# Nanobody edits against an AbiEii/AbiGii family nucleotidyl transferase

The target is a nucleotidyl transferase AbiEii/AbiGii toxin family protein from Actinomycetes.

Target sequence: MEIGPVVHLDDVAGGKVEALFTRAEVRDLIDVDALLNAGRFTRERLLDLASSRDLGFDHAVFAQMLSALELYPDDEFLAYGLSERDVHRLRSRFYDWQSELSDK

Starting nanobody, numbered sequentially along the chain: QVQLQESGGGLVQAGGSLRLSCAASGYTYSIGTMGWYRQAPGKEREFVAAISGSVVIKYADSVKGRFTISRDNAKNTVYLQMNSLKPEDTAVYYCAAIRRFGGEPDYWGQGTQVTVSS

Predicted structure:
């Protein structure tokens, strides 16, 4: 059966969240959003995985890093094949997540 | 009304340093995103650095390791420390305040000239 190693899914997910935390590029935002939409990871699980990989990971800092969305025009997301509606929904999901983290 | 006022520009030799300041009024500094952009003659304005709250969120690749953005909440002021300046850093530097989403700043300062001689 060619379904790939299950044990690596957590490592991949943790790495993508860590990349978002440290550099917050358009691809990093797209990749983390895709992990959430696939339904295999909750927001909380993603934060736990990133924390286990990076001793410097901090939820409040991560919340502020999501403000990188404010720097990128829609065109940069469209270049990765997202529709305008996809981008709108992506921005809304990250805004909600940022608000949730900031209310703590 | 949000008002942004830059200062600290000037003429400096290559390899030198300058520190730019941006005083903000009418803007909630502690939770907002502020940035620096620059525009060389005949070129489009380009992103330099951004800070949100107390967290630096991004530097342009061309300035990483040489420029540092920071803020002083007590003075409602954001700074850009520019070290190891190069002639290609010559531009008018603009402070900007950024609203959520959209990818473009909503408020701009008047700009301050930085000239780096070779």
């Amino acid at each position: 059966m060619e379904i790939g190693p299950v044990v690596h899914l957590d490592d991949v997910a943790g790495g993508k969240v860590e990349a978002l935390f440290t550099r917050a590029e358009v691809r990093d935002l797209i990749d983390v959003d895709a992990l959430l939409n696939a339904g295999r990871f909750t927001r909380e699980r993603l934060l736990d995985l990133a924390s286990s990989r990076d001793l410097g990971f901090d939820h409040a800092v991560f919340a502020q890093m999501l403000s990188a969305l404010e720097l990128y025009p829609d065109d940069e997301f469209l270049a990765y094949g997202l529709s305008e509606r996809d981008v709108h929904r992506l921005r809304s999901r990250f805004y909600d997540w940022q608000s949730e983290l900031s209310d703590k | 009304q949000v008002q942004l006022q830059e200062s600290g520009g000037g003429l400096v030799q290559a390899g030198g340093s300058l520190r730019l300041s941006c005083a903000a009024s009418g803007y909630t500094y502690s939770i907002g995103t502020m940035g620096w952009y620059r525009q060389a003659p005949g070129k489009e304005r380009e992103f330099v650095a951004a800070i949100s709250g107390s967290v630096v969120i991004k530097y342009a690749d061309s300035v990483k390791g040489r420029f540092t953005i920071s803020r002083d909440n007590a003075k409602n002021t954001v700074y850009l420390q520019m070290n190891s300046l190069k002639p290609e850093d010559t531009a008018v530097y603009y402070c900007a305040a950024i609203r959520r989403f959209g990818g473009e700043p909503d408020y701009w300062g008047q700009g301050t000239q930085v000239t780096v001689s070779s």

All structures here are models, and every effect on binding is a prediction drawn from them rather than a measurement.

## Round 1

V55G + R100K is predicted to diminish binding sharply. In the starting nanobody, CDR2 Val55 rests against target Val61, Gln64 and Met65, while CDR3 Arg100 lies along target Tyr95 and hydrogen-bonds to Gln98. Glycine removes a nonpolar side chain and lysine offers fewer hydrogen-bond donors, but the variant cannot be placed reliably, so neither loss is confirmed. The starting design remains the running best.

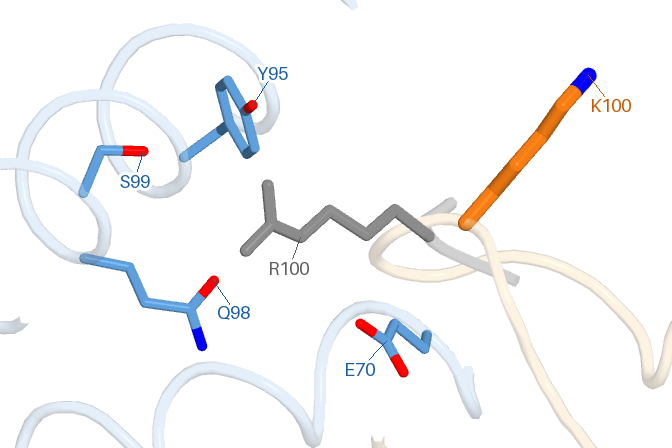
R100K overlaid on the earlier pose near target Glu70, Tyr95 and Gln98, with the old side chain gray, the new one orange and target residues blue. Here and below, any dashes link polar atoms that lie close in one sampled model; the text goes by what most predictions agree on, which may be fewer bonds.

## Round 2

With A50T + S52G + I57L, binding is predicted to diminish greatly. Binder Ala50 touches target Leu71, Ser52 hydrogen-bonds to target Gln64 and Ser67, and Ile57 nestles against target Met65, Ser67 and Leu71. Losing a hydroxyl while reshaping two nonpolar contacts may unsettle CDR2. No dependable pose emerges, and the edits are dropped.

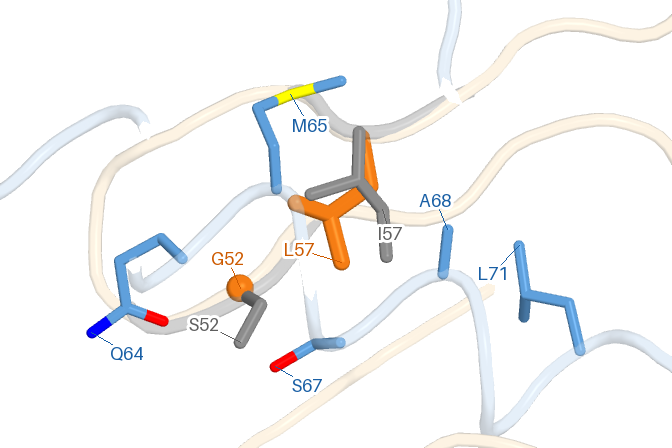
I57L and S52G overlaid near target Gln64, Met65, Ser67 and Leu71.

## Round 3

I57Y + R100Q + G103W is predicted to diminish binding substantially. Besides altering two existing contacts, it puts tryptophan at binder Gly103, which only grazes the target from Glu70 to Pro73. The added rings may crowd the interface, though the binding mode is too uncertain to tell. The running best is unchanged.

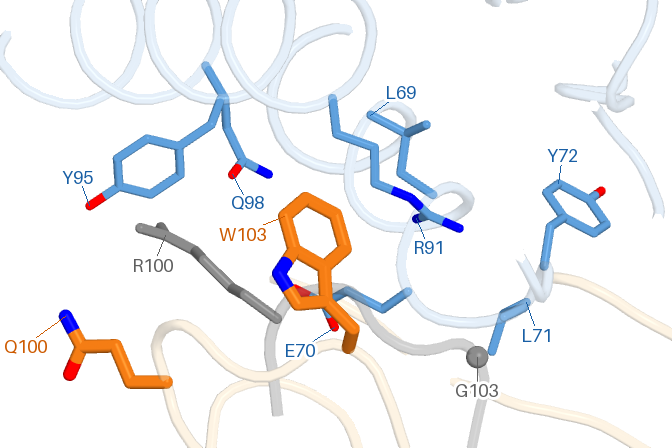
G103W and R100Q overlaid near target Glu70, Tyr72, Tyr95 and Gln98.

## Round 4

For V55M + V56W + I57H, the prediction is greatly diminished binding. All three binder positions meet target Met65, Val56 only faintly. Enlarging them together, with a polar ring replacing isoleucine, may be more than this helical surface accommodates. The variant finds no convincing position and is set aside.

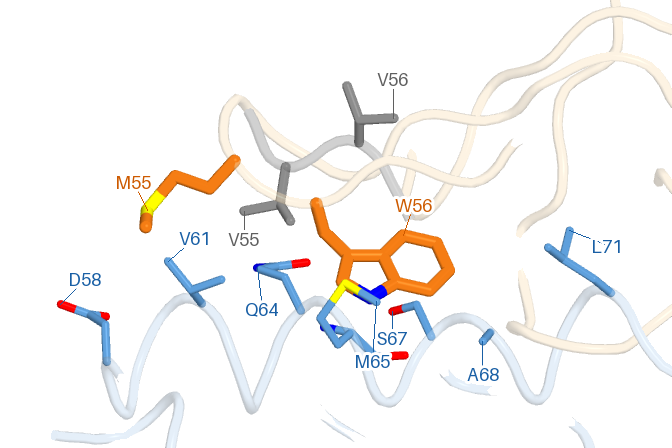
V56W and V55M overlaid near target Val61, Gln64, Met65 and Ala68.

## Round 5

S52T + R100K is predicted to diminish binding markedly. Both edits are conservative, retaining the hydroxyl that faces target Gln64 and Ser67 and the positive charge beside target Tyr95. The old contacts do not explain so large an effect, and no reliable new ones are available. The starting design stays.

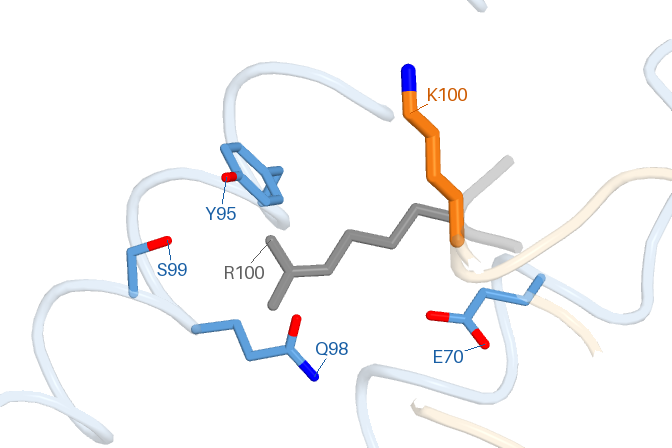
R100K overlaid near target Glu70, Tyr95 and Gln98.

## Round 6

On its own, I57V is predicted to diminish binding steeply. Valine is one carbon shorter than isoleucine and may fall short of target Met65, Ser67 and Leu71. Since larger and differently shaped replacements also accompany losses, the starting design may need isoleucine's particular fit, though the uncertain pose leaves this an inference. Binder Ile57 is retained.

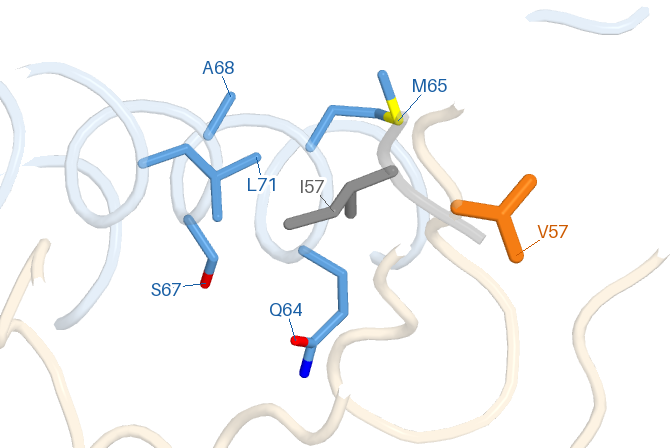
I57V overlaid near target Met65, Ser67 and Leu71.

## Round 7

Pairing T33Y + V55I is predicted to diminish binding considerably. Thr33, in binder CDR1, hydrogen-bonds to target Glu70, and tyrosine would hold its hydroxyl much farther out. Isoleucine adds bulk near target Val61, Gln64 and Met65. Without a trustworthy pose the effects cannot be separated, and neither edit is kept.

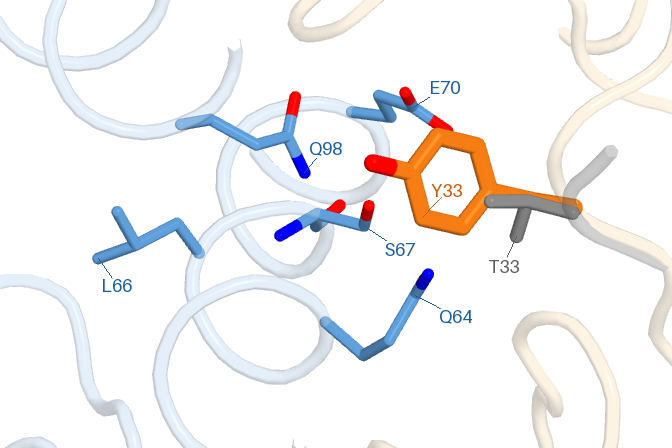
T33Y overlaid near target Leu66, Ser67 and Glu70.

## Round 8

T33Y + S52A + I57M is predicted to diminish binding by a wide margin. Alanine cannot make binder Ser52's hydrogen bonds to target Gln64 and Ser67, and the other edits reshape the contacts with target Glu70 and Leu71. Any of these could matter in a complex this poorly defined. The running best holds.

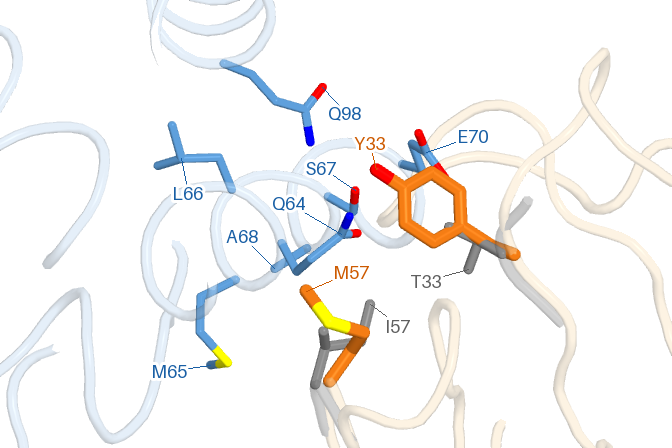
I57M and T33Y overlaid near target Met65, Ser67 and Glu70.

## Round 9

S52T + V56L + R100K is predicted to boost binding. Where binder Val56 merely brushed target Met65, Leu56 lies against Met65, Ser67 and Ala68. Binder Thr52 trades serine's hydrogen bonds for close contact with target Ser67. Binder Lys100 loses the bond to target Gln98 and only skims Glu70 and Tyr95.

Elsewhere, the backbone of binder Thr33 gains a hydrogen bond to target Glu70. Binder Lys58 gains one to the target Leu71 backbone, plus a salt bridge with Glu76. Binder Phe47 and Ala50 leave target Leu71, and binder Val55 leaves target Val61.

Only V56L separates this variant from round 5, so it makes the difference in this background, probably because leucine reaches nonpolar helix surface that valine cannot. All three edits enter the running best.

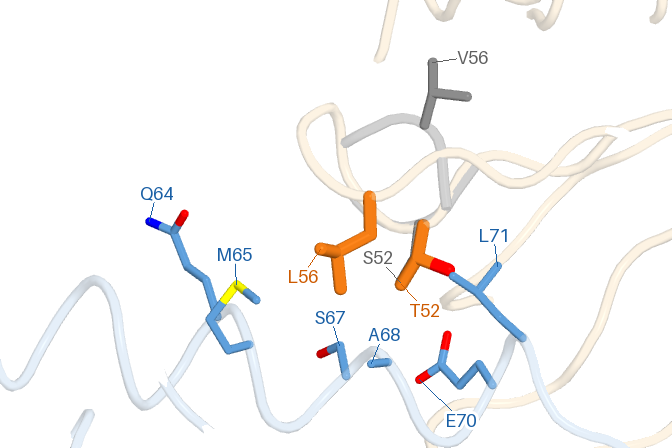
V56L and S52T near target Met65, Ser67 and Ala68, with the old binder overlaid on the new pose.

## Round 10

K100Y + G102L is predicted to diminish binding strongly. Binder Lys100 makes little contact, but the Gly102 backbone hydrogen-bonds to target Arg91. Leucine restricts backbone angles and could disturb that bond, although the variant's placement is unresolved. The round 9 design remains the running best.

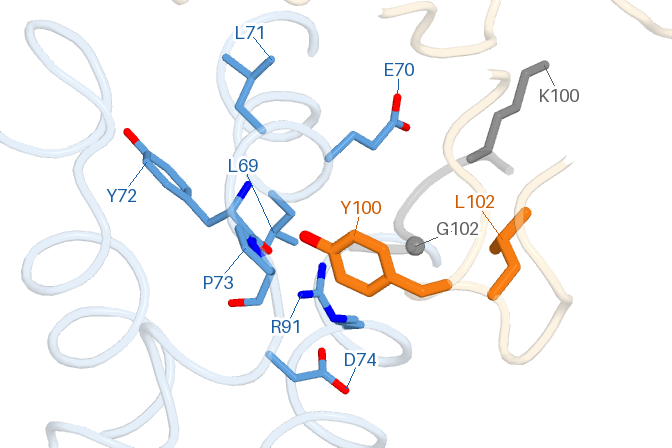
K100Y and G102L overlaid near target Glu70, Pro73 and Arg91.

## Round 11

Under T33H + K58M + F101D, binding is predicted to diminish drastically. Binder Phe101 sits among target Leu66, Ser67, Leu69, Phe94, Tyr95 and Gln98, a largely hydrophobic pocket ill suited to aspartate. Methionine cannot reproduce binder Lys58's salt bridge with target Glu76, and histidine alters the side chain bonded to target Glu70. No credible pose results, and all three edits are discarded.

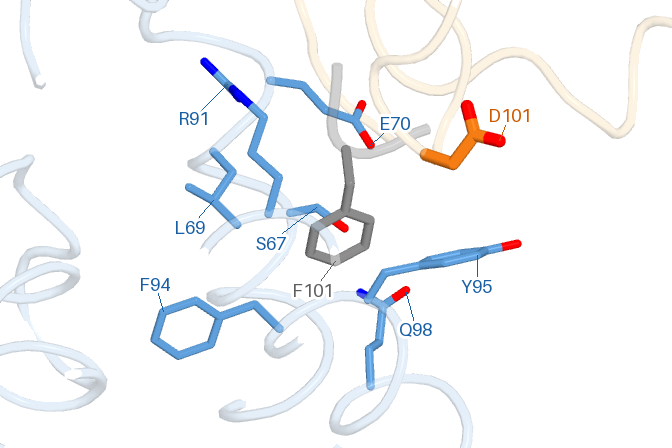
F101D overlaid near target Leu69, Glu70, Phe94 and Tyr95.

## Round 12

L56P + G102I is predicted to diminish binding severely. Proline shortens the binder side chain covering target Met65, Ser67 and Ala68, while isoleucine constrains the backbone that bonds to target Arg91. Either could distort its loop, but the model cannot locate the variant with confidence. Neither is carried forward.

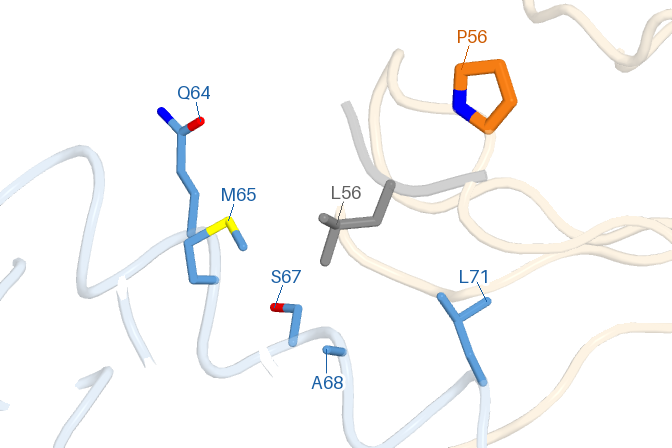
L56P overlaid near target Met65, Ser67 and Ala68.

## Round 13

The prediction for I98N + F101I + G103L is much diminished binding. Binder Ile98 and Gly103 touch the target only lightly, around Glu70. Binder Phe101 is more deeply engaged, and a shorter, branched isoleucine may fit its pocket poorly. The pose is too doubtful to single out a cause, and the running best stands.

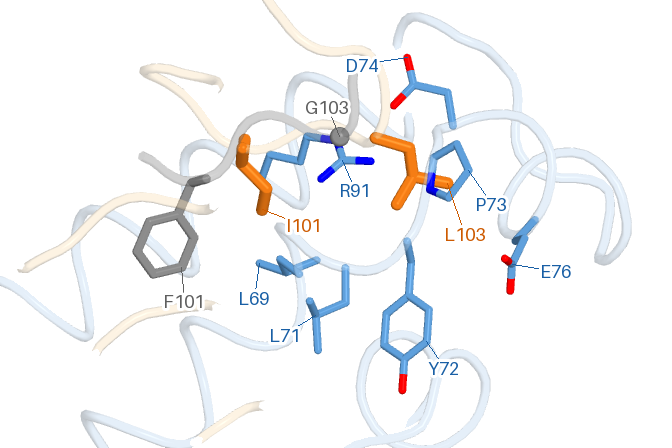
F101I and G103L overlaid near target Leu69, Tyr72, Pro73 and Arg91.

## Round 14

F101Q + E104A is predicted to diminish binding heavily. Glutamine brings a polar amide to the pocket by target Phe94 and Tyr95, and alanine removes binder Glu104's slight contact with target Pro73 and Asp74. Burying the amide is a plausible cost, unconfirmed because no clear pose forms. Both edits are dropped.

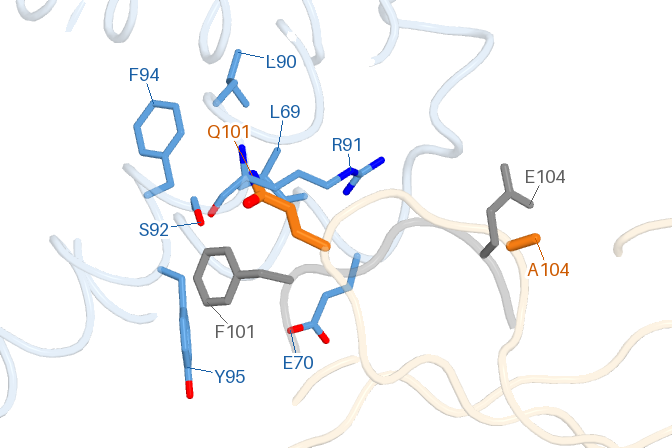
F101Q and E104A overlaid near target Leu69, Arg91, Phe94 and Tyr95.

## Round 15

Together, T33Y + T52I + K100Y are predicted to diminish binding greatly. Each enlarges a binder side chain near target Ser67 or Glu70, and the first replaces a threonine bonded to Glu70. Crowding is possible, but the geometry is unreliable. The running best does not change.

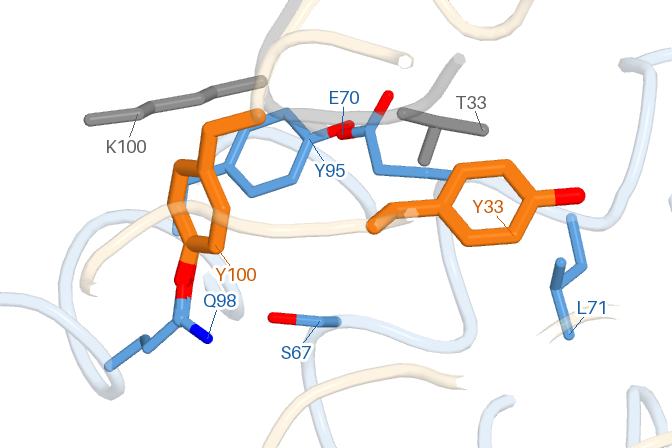
K100Y and T33Y near target Ser67, Glu70 and Tyr95.

## Round 16

T52R + L56P + F101L is predicted to diminish binding sharply. A long, charged arginine replaces the compact threonine at target Ser67, proline displaces the leucine on target Met65 and Ala68, and leucine reaches less far than phenylalanine toward target Phe94. Their separate roles are unknown, as the complex is ill defined. None is adopted.

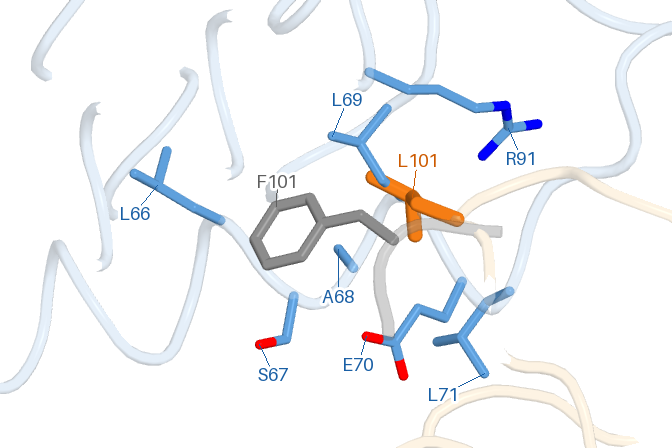
F101L overlaid near target Leu66, Leu69, Glu70 and Arg91.

## Round 17

On its own, F101M is predicted to boost binding. Binder Met101 gives up phenylalanine's contact with target Ser67 but keeps those with Leu66, Leu69, Phe94, Tyr95 and Gln98, along with its backbone hydrogen bonds to Glu70 and Arg91. In CDR2, Thr52 now meets target Leu71, Ser54 rests on target Gln64 and bonds to its backbone, and Leu56 leaves target Ser67.

A long, flexible, nonpolar side chain may fill the pocket while letting CDR2 settle more closely. That fits the losses with aspartate, glutamine, isoleucine and leucine here, though each came with other edits. F101M joins the running best.

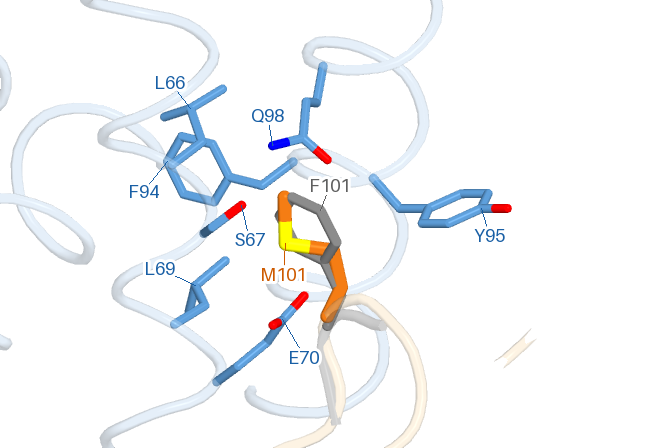
F101M near target Leu66, Leu69, Phe94 and Tyr95.

## Round 18

With T33A + V55G, binding is predicted to get a boost. Binder Ala33 loses threonine's side-chain hydrogen bond to target Glu70 yet keeps the backbone bond and close contact, so the hydroxyl appears dispensable. Binder position 55 has no lasting target contact before or after, which may be why glycine is tolerated here, unlike in round 1. Binder Lys100 loses contact with target Tyr95. These changes do not explain the gain or assign it to either edit, and both are carried forward.

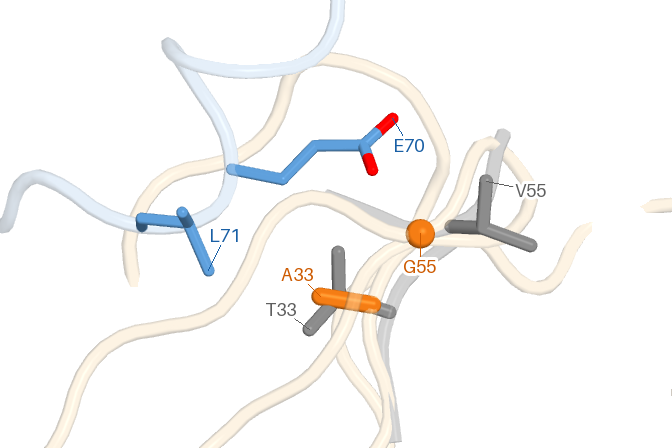
T33A and V55G near target Glu70 and Leu71.

## Round 19

On its own, I51F is predicted to diminish binding substantially. Binder Ile51 only grazes target Leu71, and Phe51 makes no persistent target contact, so the ring probably acts by shifting CDR2. Hydrogen bonds appear from binder Thr52 to target Ser67, and from the backbones of binder Gly53 and Ser54 to target Glu70 and Gln64, respectively.

However, binder Ser54 and Lys58 lose their bonds to the target backbone at Gln64 and Leu71, and binder Ala33 no longer sits snugly on target Glu70. The new bonds apparently do not compensate, and Ile51 stays.

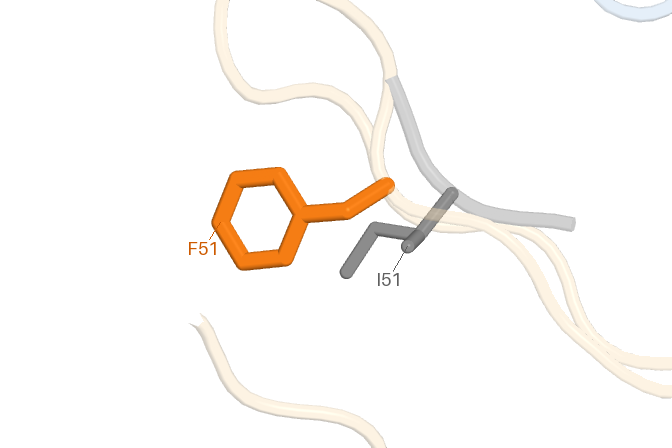
I51F, with no target residue close enough to be drawn.

## The resulting design

The round 18 design is the best overall, carrying T33A + S52T + V55G + V56L + R100K + F101M. Its interface is modelled with confidence, and it is predicted to bind far better than the starting nanobody.

Final sequence: QVQLQESGGGLVQAGGSLRLSCAASGYTYSIGAMGWYRQAPGKEREFVAAITGSGLIKYADSVKGRFTISRDNAKNTVYLQMNSLKPEDTAVYYCAAIRKMGGEPDYWGQGTQVTVSS

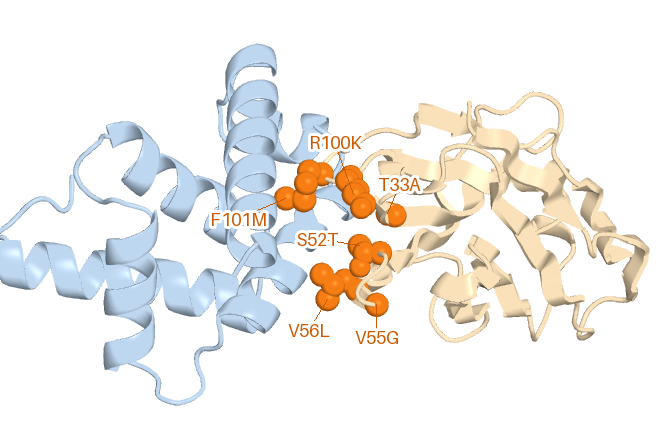
The whole final complex, with the target pale blue, the binder pale orange and side chains that differ from the start as orange spheres.

## What this target wants from a binder

The predictions favor two nonpolar anchors: a flexible methionine at binder position 101, against target Leu66, Phe94 and Tyr95, and a leucine at 56, over target Met65 and Ala68. Around them they favor small side chains, with binder Ala33 at target Glu70, Thr52 at target Ser67 and Leu71, and Ser54 bonded to the target Gln64 backbone.

Much of the polar interface comes from the binder's main chain, with Ala33 and Met101 bonding to target Glu70, and Met101 and Gly102 to target Arg91. Binder Lys58 supplies a long, positive side chain that reaches the target Leu71 backbone and Glu76. Binder Glu104 rests on target Pro73 and bonds to the Asp74 backbone, although the neighboring like charges are a possible liability.

The clearest things to avoid are phenylalanine at binder position 51 and, at least in the starting design, valine at 57. On weaker evidence from combined edits, the predictions also disfavor aromatic rings at 33, proline at 56, polar or branched aliphatic side chains at 101, and bulk in place of Gly102 or Gly103.